# Mutating a minibinder against a site-specific recombinase

The target is a site-specific recombinase from Bacillota, or possibly one domain of it.

Target sequence: MGHTPYGYRIENGCAVIHEEEAAKIRKLYENYFAGMAQSKAAIEAGIETYHSSAKRLMQNRHYLGDDFYPAIIDQETFDKAEEHYDDPRLQAEYLYSLIESEAI

Starting binder sequence: SLYLRKLNRRLELMKEFLAAIINGEPIDVKRFREFIAVLYSMGESFFIDMAEHHEEDFKNGDNNSFVEHLSFVFDKVVKKRRELAAQ

Predicted complex (target, then binder):
Amino acid sequence: MGHTPYGYRIENGCAVIHEEEAAKIRKLYENYFAGMAQSKAAIEAGIETYHSSAKRLMQNRHYLGDDFYPAIIDQETFDKAEEHYDDPRLQAEYLYSLIESEAI
Amino acid sequence: SLYLRKLNRRLELMKEFLAAIINGEPIDVKRFREFIAVLYSMGESFFIDMAEHHEEDFKNGDNNSFVEHLSFVFDKVVKKRRELAAQ
């Protein structure tokens, strides 16, 4: 991990929040909680990923904050997302509702 | 048009699968094979590669990748329907 994590930038040797990227991370969680699959949730949030899955981003504990990285998301949000990773019913409900609205 | 009716048939089959997942019911393999046959008849070979994988997943009660792939199918159908509507 020689690279600065997505959502942060280095300023004067310190990690600071990259506000535009951090907003996209928060949107990723919002999209996921709305029922989007993790990969679609990231794409709709505007996150460009070529090898990092949305799951790896959401599992990045730096976003909780530590001695070096300021917090972007809180513990409750992080834990809630972990509870949903393997439950397809929420995603199915979301997609079903989209199909219903498009069929009109 | 016949093409639009086929797109709508695809959406209706997807709703059946999604309803089963929502209700905790098993995916009907016969209906799934019908869905794959519809995709094949419309030249959608990309999704045919997934057929064998999903049938094994259904036996194990694992529907996660199937829902994600249905999302991709939905996006393509919506794009095509909106393109036709813009003419």

Every structure and every effect on binding described here is computed, not measured.

1. As a result of Leu18Tyr, a great deal of predicted affinity is lost. In the starting design, Leu18 on the binder's first helix nestles against the target's Ala92, Leu95 and Tyr96. With tyrosine there, the binder has no reliable placement on the target. The likely reason is that this greasy patch cannot accommodate a larger ring with a polar tip.

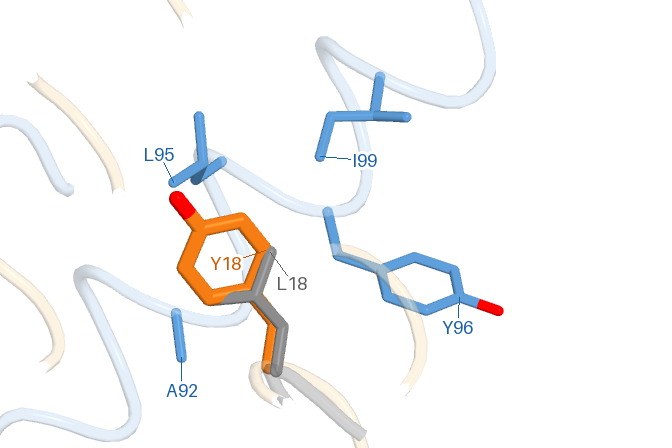
Leu18Tyr, laid onto the earlier design's pose, with the old side chain gray, the new one orange and the target's Ala92, Leu95, Tyr96 and Ile99 blue. Throughout, dashed lines are the polar contacts of just the one model drawn; the text goes by what most predictions agree on, which may be fewer bonds.

2. Val67Pro, compared with the running best, is predicted to reduce affinity. Val67, on the binder's fourth helix, rests against the target's Gln91. Proline also touches Pro88 and Ala92 on the target, and the binder shifts, picking up contacts with target Ser39 and Ile43. Proline cannot donate a backbone hydrogen bond, so strain in the helix may outweigh these additions.

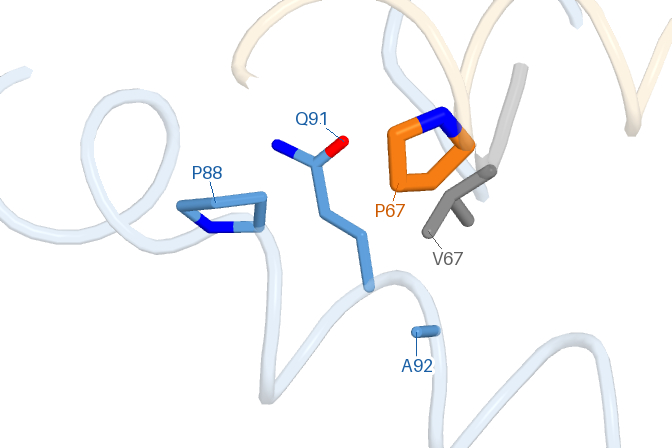
Val67Pro beside the target's Pro88, Gln91 and Ala92.

3. If Phe72Leu is tested, it should come out ahead of the running best, and it is carried forward. Neither side chain at this fourth-helix position keeps a steady target contact in this comparison. The gains appear nearby: binder Val67 reaches target Pro88, and binder Glu68 meets target Gln38 and hydrogen bonds to its backbone. Perhaps the smaller leucine lets the helix settle more closely.

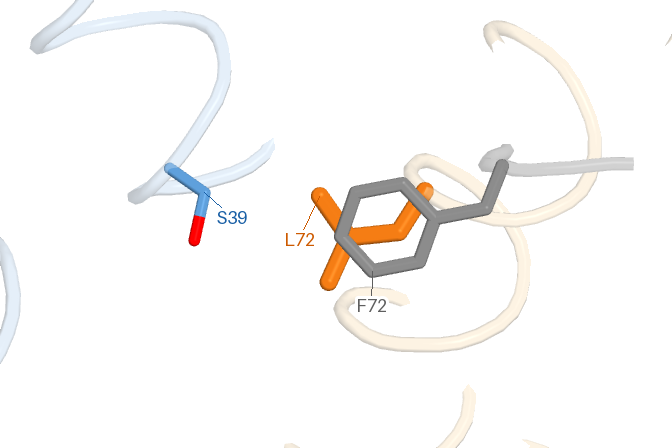
Phe72Leu with the target's Ser39.

4. The Val67Phe variant's predicted binding falls far short of the running best. Binder Val67 now touches the target's Pro88, Gln91 and Ala92, and phenylalanine keeps these while adding Leu95. The contacts alone do not explain the loss, though the ring may be too bulky to sit comfortably here.

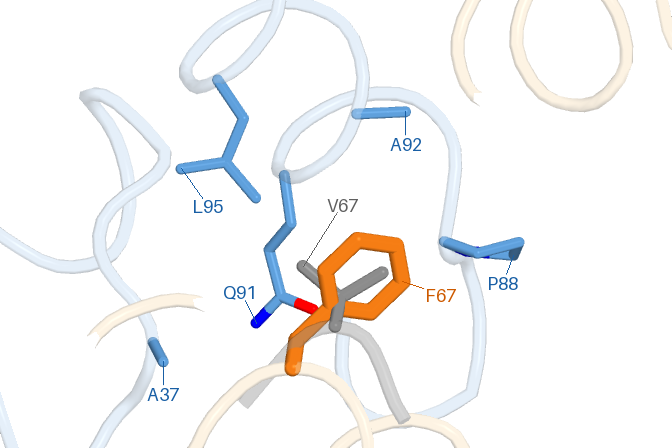
Val67Phe among the target's Ala37, Pro88, Gln91, Ala92 and Leu95.

5. As a result of Lys15Thr, predicted affinity drops sharply. Lys15, on the binder's first helix, lies along the target's Tyr96 and Ile99 and forms a salt bridge with its Glu100. The threonine variant yields no trustworthy complex. A short, neutral side chain probably replaces neither lysine's long hydrocarbon stem nor its charged end.

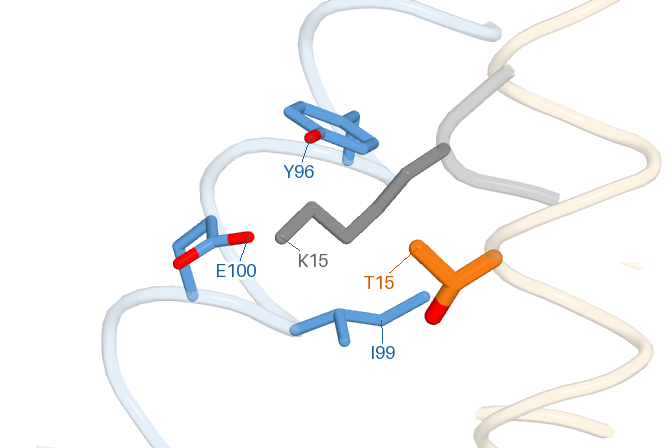
Lys15Thr with the target's Tyr96, Ile99 and Glu100.

6. Leu18Tyr with Glu68Val is predicted to reduce affinity greatly compared with the running best. Binder Leu18 normally covers the patch around target Leu95, while binder Glu68, on the fourth helix, hydrogen bonds to target Ser39 and the backbone of Gln38 and Ser39. No convincing binding arrangement remains. Valine's side chain cannot make those bonds, but Leu18Tyr is so damaging alone that valine's share is unknown.

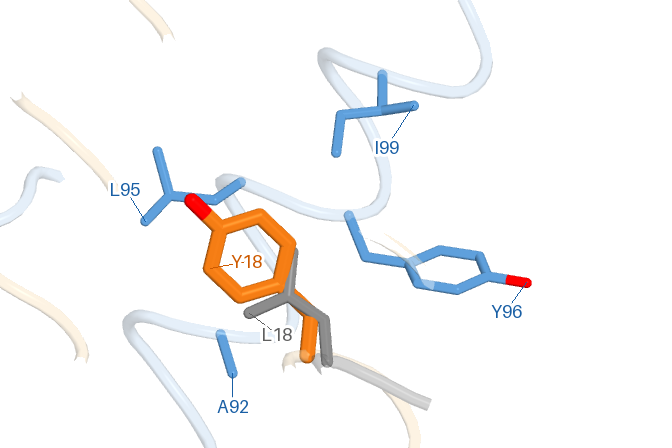
Leu18Tyr beside the target's Ala92, Leu95, Tyr96 and Ile99.

7. If Ile22Leu and Glu68Lys are tested together, they should come out far behind the running best. Ile22, on the binder's first helix, touches the target's Ala92, Glu93 and Tyr96, and leucine changes that surface's shape. Lysine at binder position 68 reverses the charge and cannot accept hydrogen bonds as glutamate does. The binder's position becomes uncertain, and either mutation could be responsible.

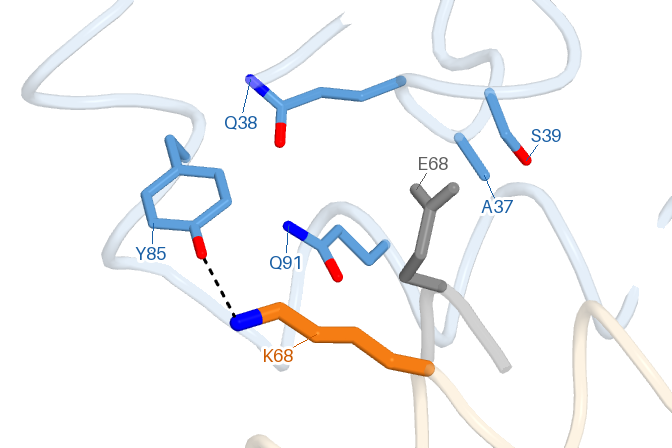
Glu68Lys with the target's Ala37, Gln38, Ser39, Tyr85 and Gln91.

8. The Phe74Tyr variant's modelled binding outperforms the running best, so this mutation joins Phe72Leu. On the binder's fourth helix, Phe74 presses against the target's Leu95, Leu98 and Ile99. Tyrosine preserves that packing and adds a hydrogen bond to the backbone of target Leu98. The benefit plausibly comes from giving the new hydroxyl a partner without sacrificing the ring's hydrophobic fit.

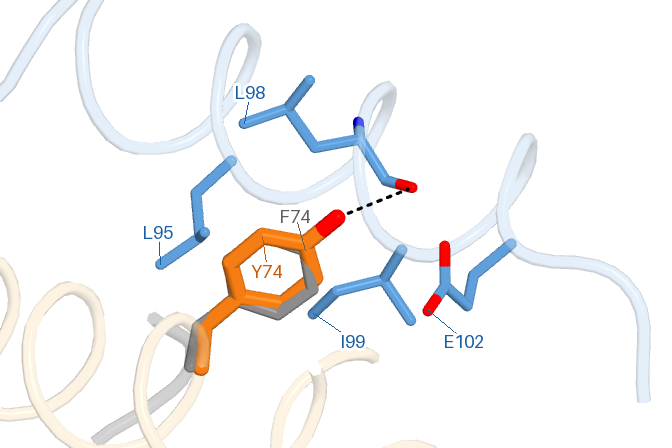
Phe74Tyr against the target's Leu95, Leu98, Ile99 and Glu102.

9. As a result of Asn64Ser, much of the computed affinity is lost. Asn64, on the binder's fourth helix, hydrogen bonds to target Gln38 and leans on target Tyr85. Serine only grazes the target's Lys55 and Pro88, and binder Glu68 loses its bond to the Gln38 backbone. Although still polar, serine seems too short to stand in for the amide.

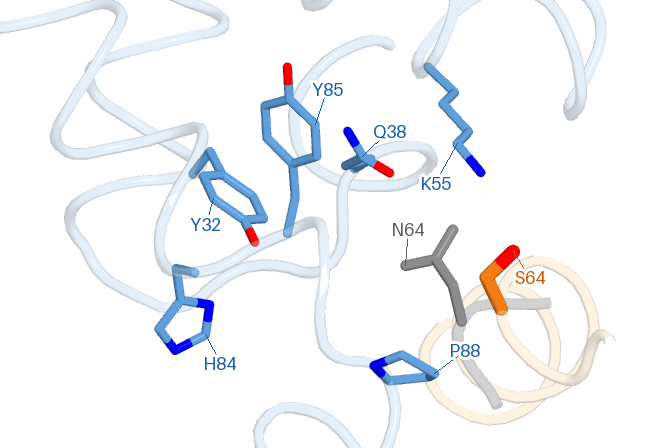
Asn64Ser with the target's Tyr32, Gln38, Lys55, Tyr85 and Pro88.

10. Lys15Tyr, compared with the running best, is predicted to weaken binding severely. Binder Lys15 lies against the target's Tyr96, Ile99 and Glu100, whereas the tyrosine variant cannot be placed with confidence. Since both a small threonine and a large aromatic fare badly, this site probably favors lysine's combination of reach, flexibility and positive charge.

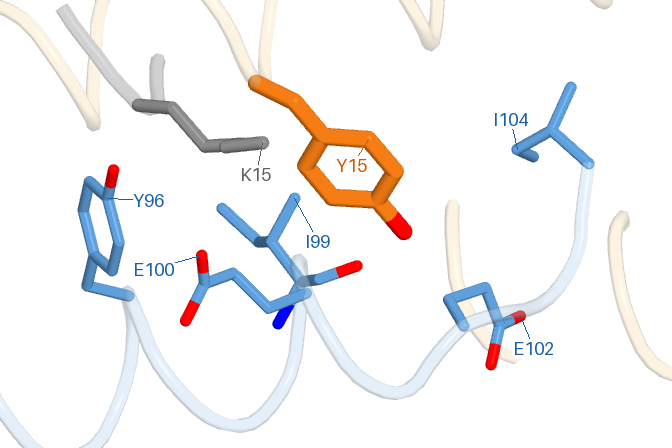
Lys15Tyr, laid onto the earlier design's pose, near the target's Tyr96, Ile99 and Glu100.

11. If Lys15Ser and Leu18Arg are tested together, they should trail the running best by a wide margin. These first-helix neighbors both normally touch target Tyr96, and without them no dependable complex emerges. Serine gives up lysine's reach, while arginine brings a charge to a hydrophobic patch. Both are plausible liabilities, but the trial does not separate them.

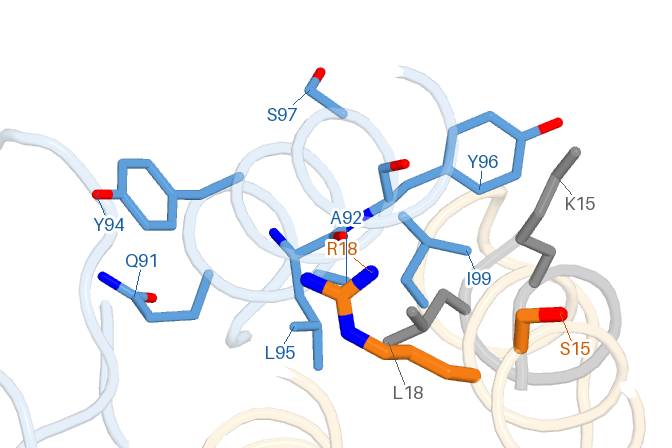
Leu18Arg and Lys15Ser, laid onto the earlier design's pose, near the target's Ala92, Leu95, Tyr96 and Ile99.

12. The variant with Asn8His and Glu68Pro greatly underperforms the running best in predicted binding. Asn8, on the binder's first helix, only brushes target Ile104, while binder Glu68 is hydrogen bonded to target Gln38 and Ser39. The variant has no well-defined place on the target. Proline would remove the acidic side chain and could distort the fourth helix, making it the likelier cause, though neither mutation is tried alone.

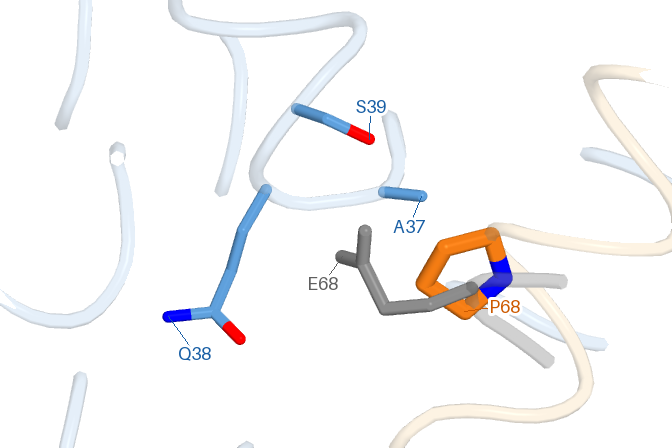
Glu68Pro, laid onto the earlier design's pose, beside the target's Ala37, Gln38 and Ser39.

13. As a result of Leu18Ile, affinity is expected to fall. Isoleucine still meets the target's Ala92, Leu95 and Tyr96, but binder Ile21 loses touch with Ala92. Isoleucine branches closer to the backbone than leucine, which may disturb the local packing. Shape appears to matter here even when size and greasiness are conserved.

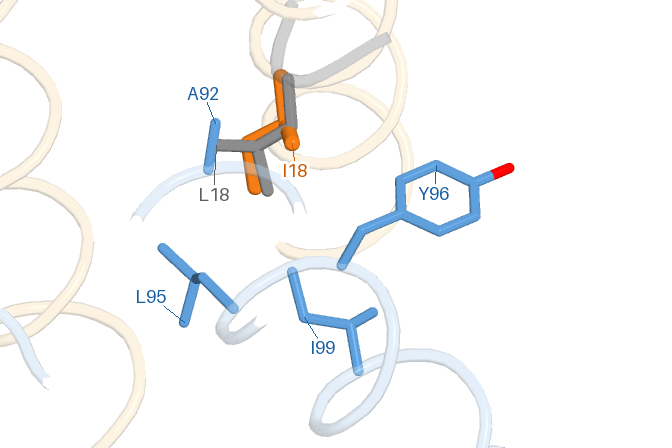
Leu18Ile against the target's Ala92, Leu95, Tyr96 and Ile99.

14. Gly24Lys with Glu68Asp is predicted to enhance affinity over the running best, and both are carried forward. In a binder loop, Gly24 hardly reaches target Arg89, whereas lysine forms a salt bridge with target Asp87, despite sitting near Arg89's like charge. Binder Asp68 retains glutamate's hydrogen bonds and adds packing against target Ser39. Elsewhere, binder Asp62 pairs with target Lys55, and binder Asn64 gains a hydrogen bond to target Tyr32 and contact with Pro88. The richer polar network probably helps, but neither mutation can take the credit alone.

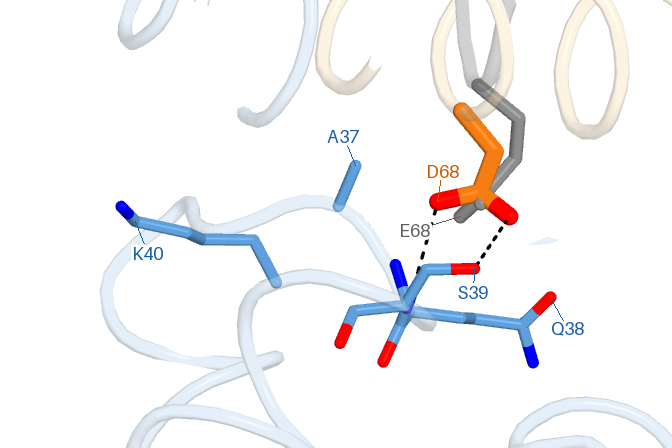
Glu68Asp with the target's Ala37, Gln38, Ser39 and Lys40.

15. If Glu55Arg and Asn64Ser are tested together, they should finish far behind the running best. Position 55, on the binder's third helix, has no lasting target contact before or after. Binder Ser64 still touches target Tyr85 but lacks asparagine's hydrogen bonds to Tyr32 and Gln38. The salt bridges from binder Lys24 and Asp62 also disappear. Given trial 9, Asn64Ser could well account for the loss.

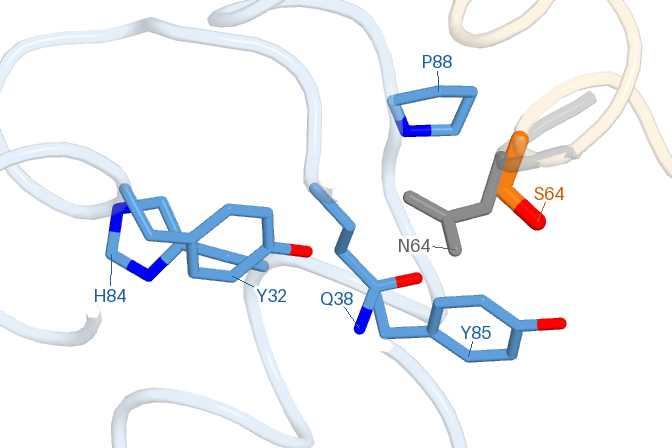
Asn64Ser among the target's Tyr32, Gln38, His84, Tyr85 and Pro88.

16. The Lys6Arg variant's predicted binding roughly parallels the running best, and the mutation is not kept. Neither residue at this position on the binder's first helix engages the target consistently. Exchanging one positive side chain for another away from the interface presumably changes little.

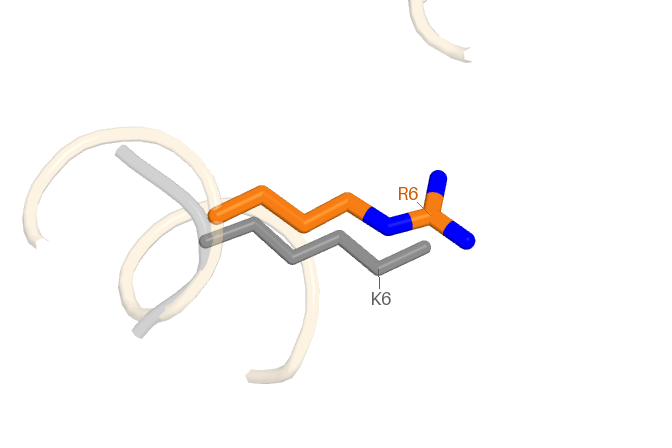
Lys6Arg, with no target residue close enough to be drawn.

17. As a result of Lys6Arg and Asn64Ser together, predicted affinity falls steeply. Binder position 6 stays out of the interface. At binder position 64, the hydrogen bonds to target Tyr32 and Gln38 give way to glancing contact with Tyr85 and Pro88. Because Lys6Arg alone is about neutral, the evidence again points to serine.

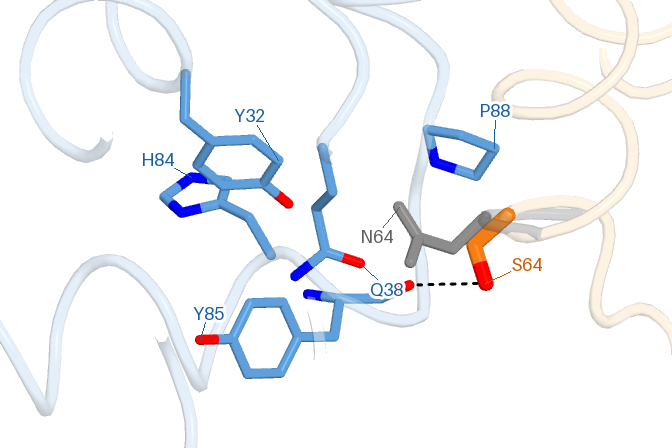
Asn64Ser beside the target's Tyr32, Gln38, His84, Tyr85 and Pro88.

18. Val38Ile is predicted to leave affinity about the same, and the running best stands. Neither valine nor isoleucine at this site on the binder's second helix holds a contact with the target, so the extra carbon apparently adds nothing to the interface.

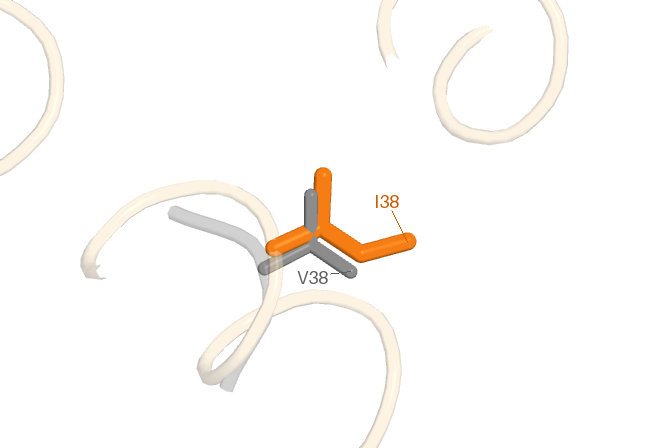
Val38Ile, with no target residue near enough to show.

19. If His54Leu is tested, it should come out about level with the running best, and it is not adopted. The mutation replaces a polar ring with a hydrophobic side chain on the binder's third helix. Neither makes persistent contact with the target, which probably explains why the change in chemistry matters so little.

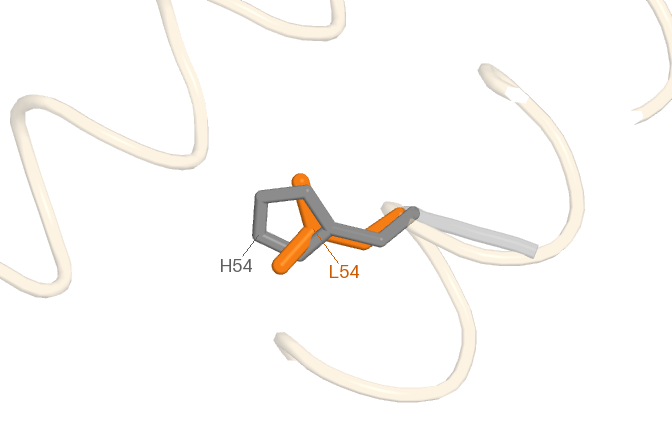
His54Leu, with no target residue within drawing range.

The best design overall comes from trial 14 and carries Gly24Lys, Glu68Asp, Phe72Leu and Phe74Tyr. It is predicted to bind far better than the starting design, and its interface is modelled with confidence.

Final binder sequence: SLYLRKLNRRLELMKEFLAAIINKEPIDVKRFREFIAVLYSMGESFFIDMAEHHEEDFKNGDNNSFVDHLSLVYDKVVKKRRELAAQ

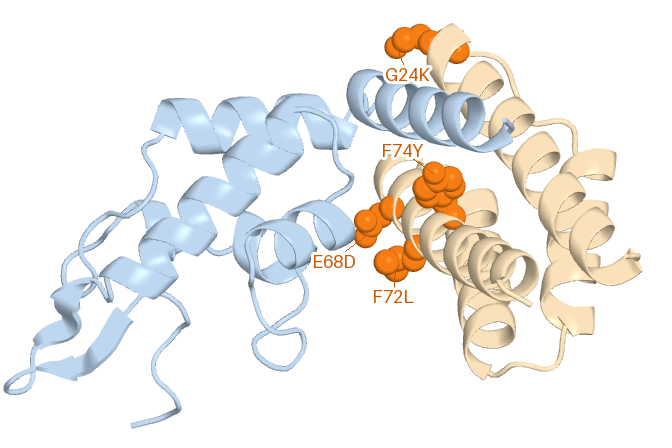
The final complex, with the target pale blue, the binder pale orange and the side chains that differ from the start shown as orange spheres.

So what does this target want? The predictions favor a binder whose first and fourth helices cover the target's hydrophobic stretch of Ala92, Leu95, Tyr96, Leu98 and Ile99. On the first helix, that means leucine at 18 and a long, positive lysine at 15 beside target Glu100, supported by binder Met14, Ile21 and Ile22. On the fourth, it means a compact valine at 67, leucine over phenylalanine at 72, and a tyrosine at 74 that both packs and hydrogen bonds.

Around that core, the predictions favor polar side chains of suitable reach: asparagine at binder position 64 for target Tyr32 and Gln38, and an acidic residue at 68 for target Gln38 and Ser39. Aspartate there is favored in combination with lysine at 24, which pairs with target Asp87. Further salt bridges link binder Asp62, Asp75 and Arg81 to target Lys55, Lys40 and Glu102, respectively.

The predictions argue against replacing the binder's Lys15, enlarging or reshaping Leu18, shortening Asn64 to serine, or putting proline or a bulky ring at 67, even when the change adds contacts. The single mutations tried outside the interface, at binder positions 6, 38 and 54, offer no clear predicted gain.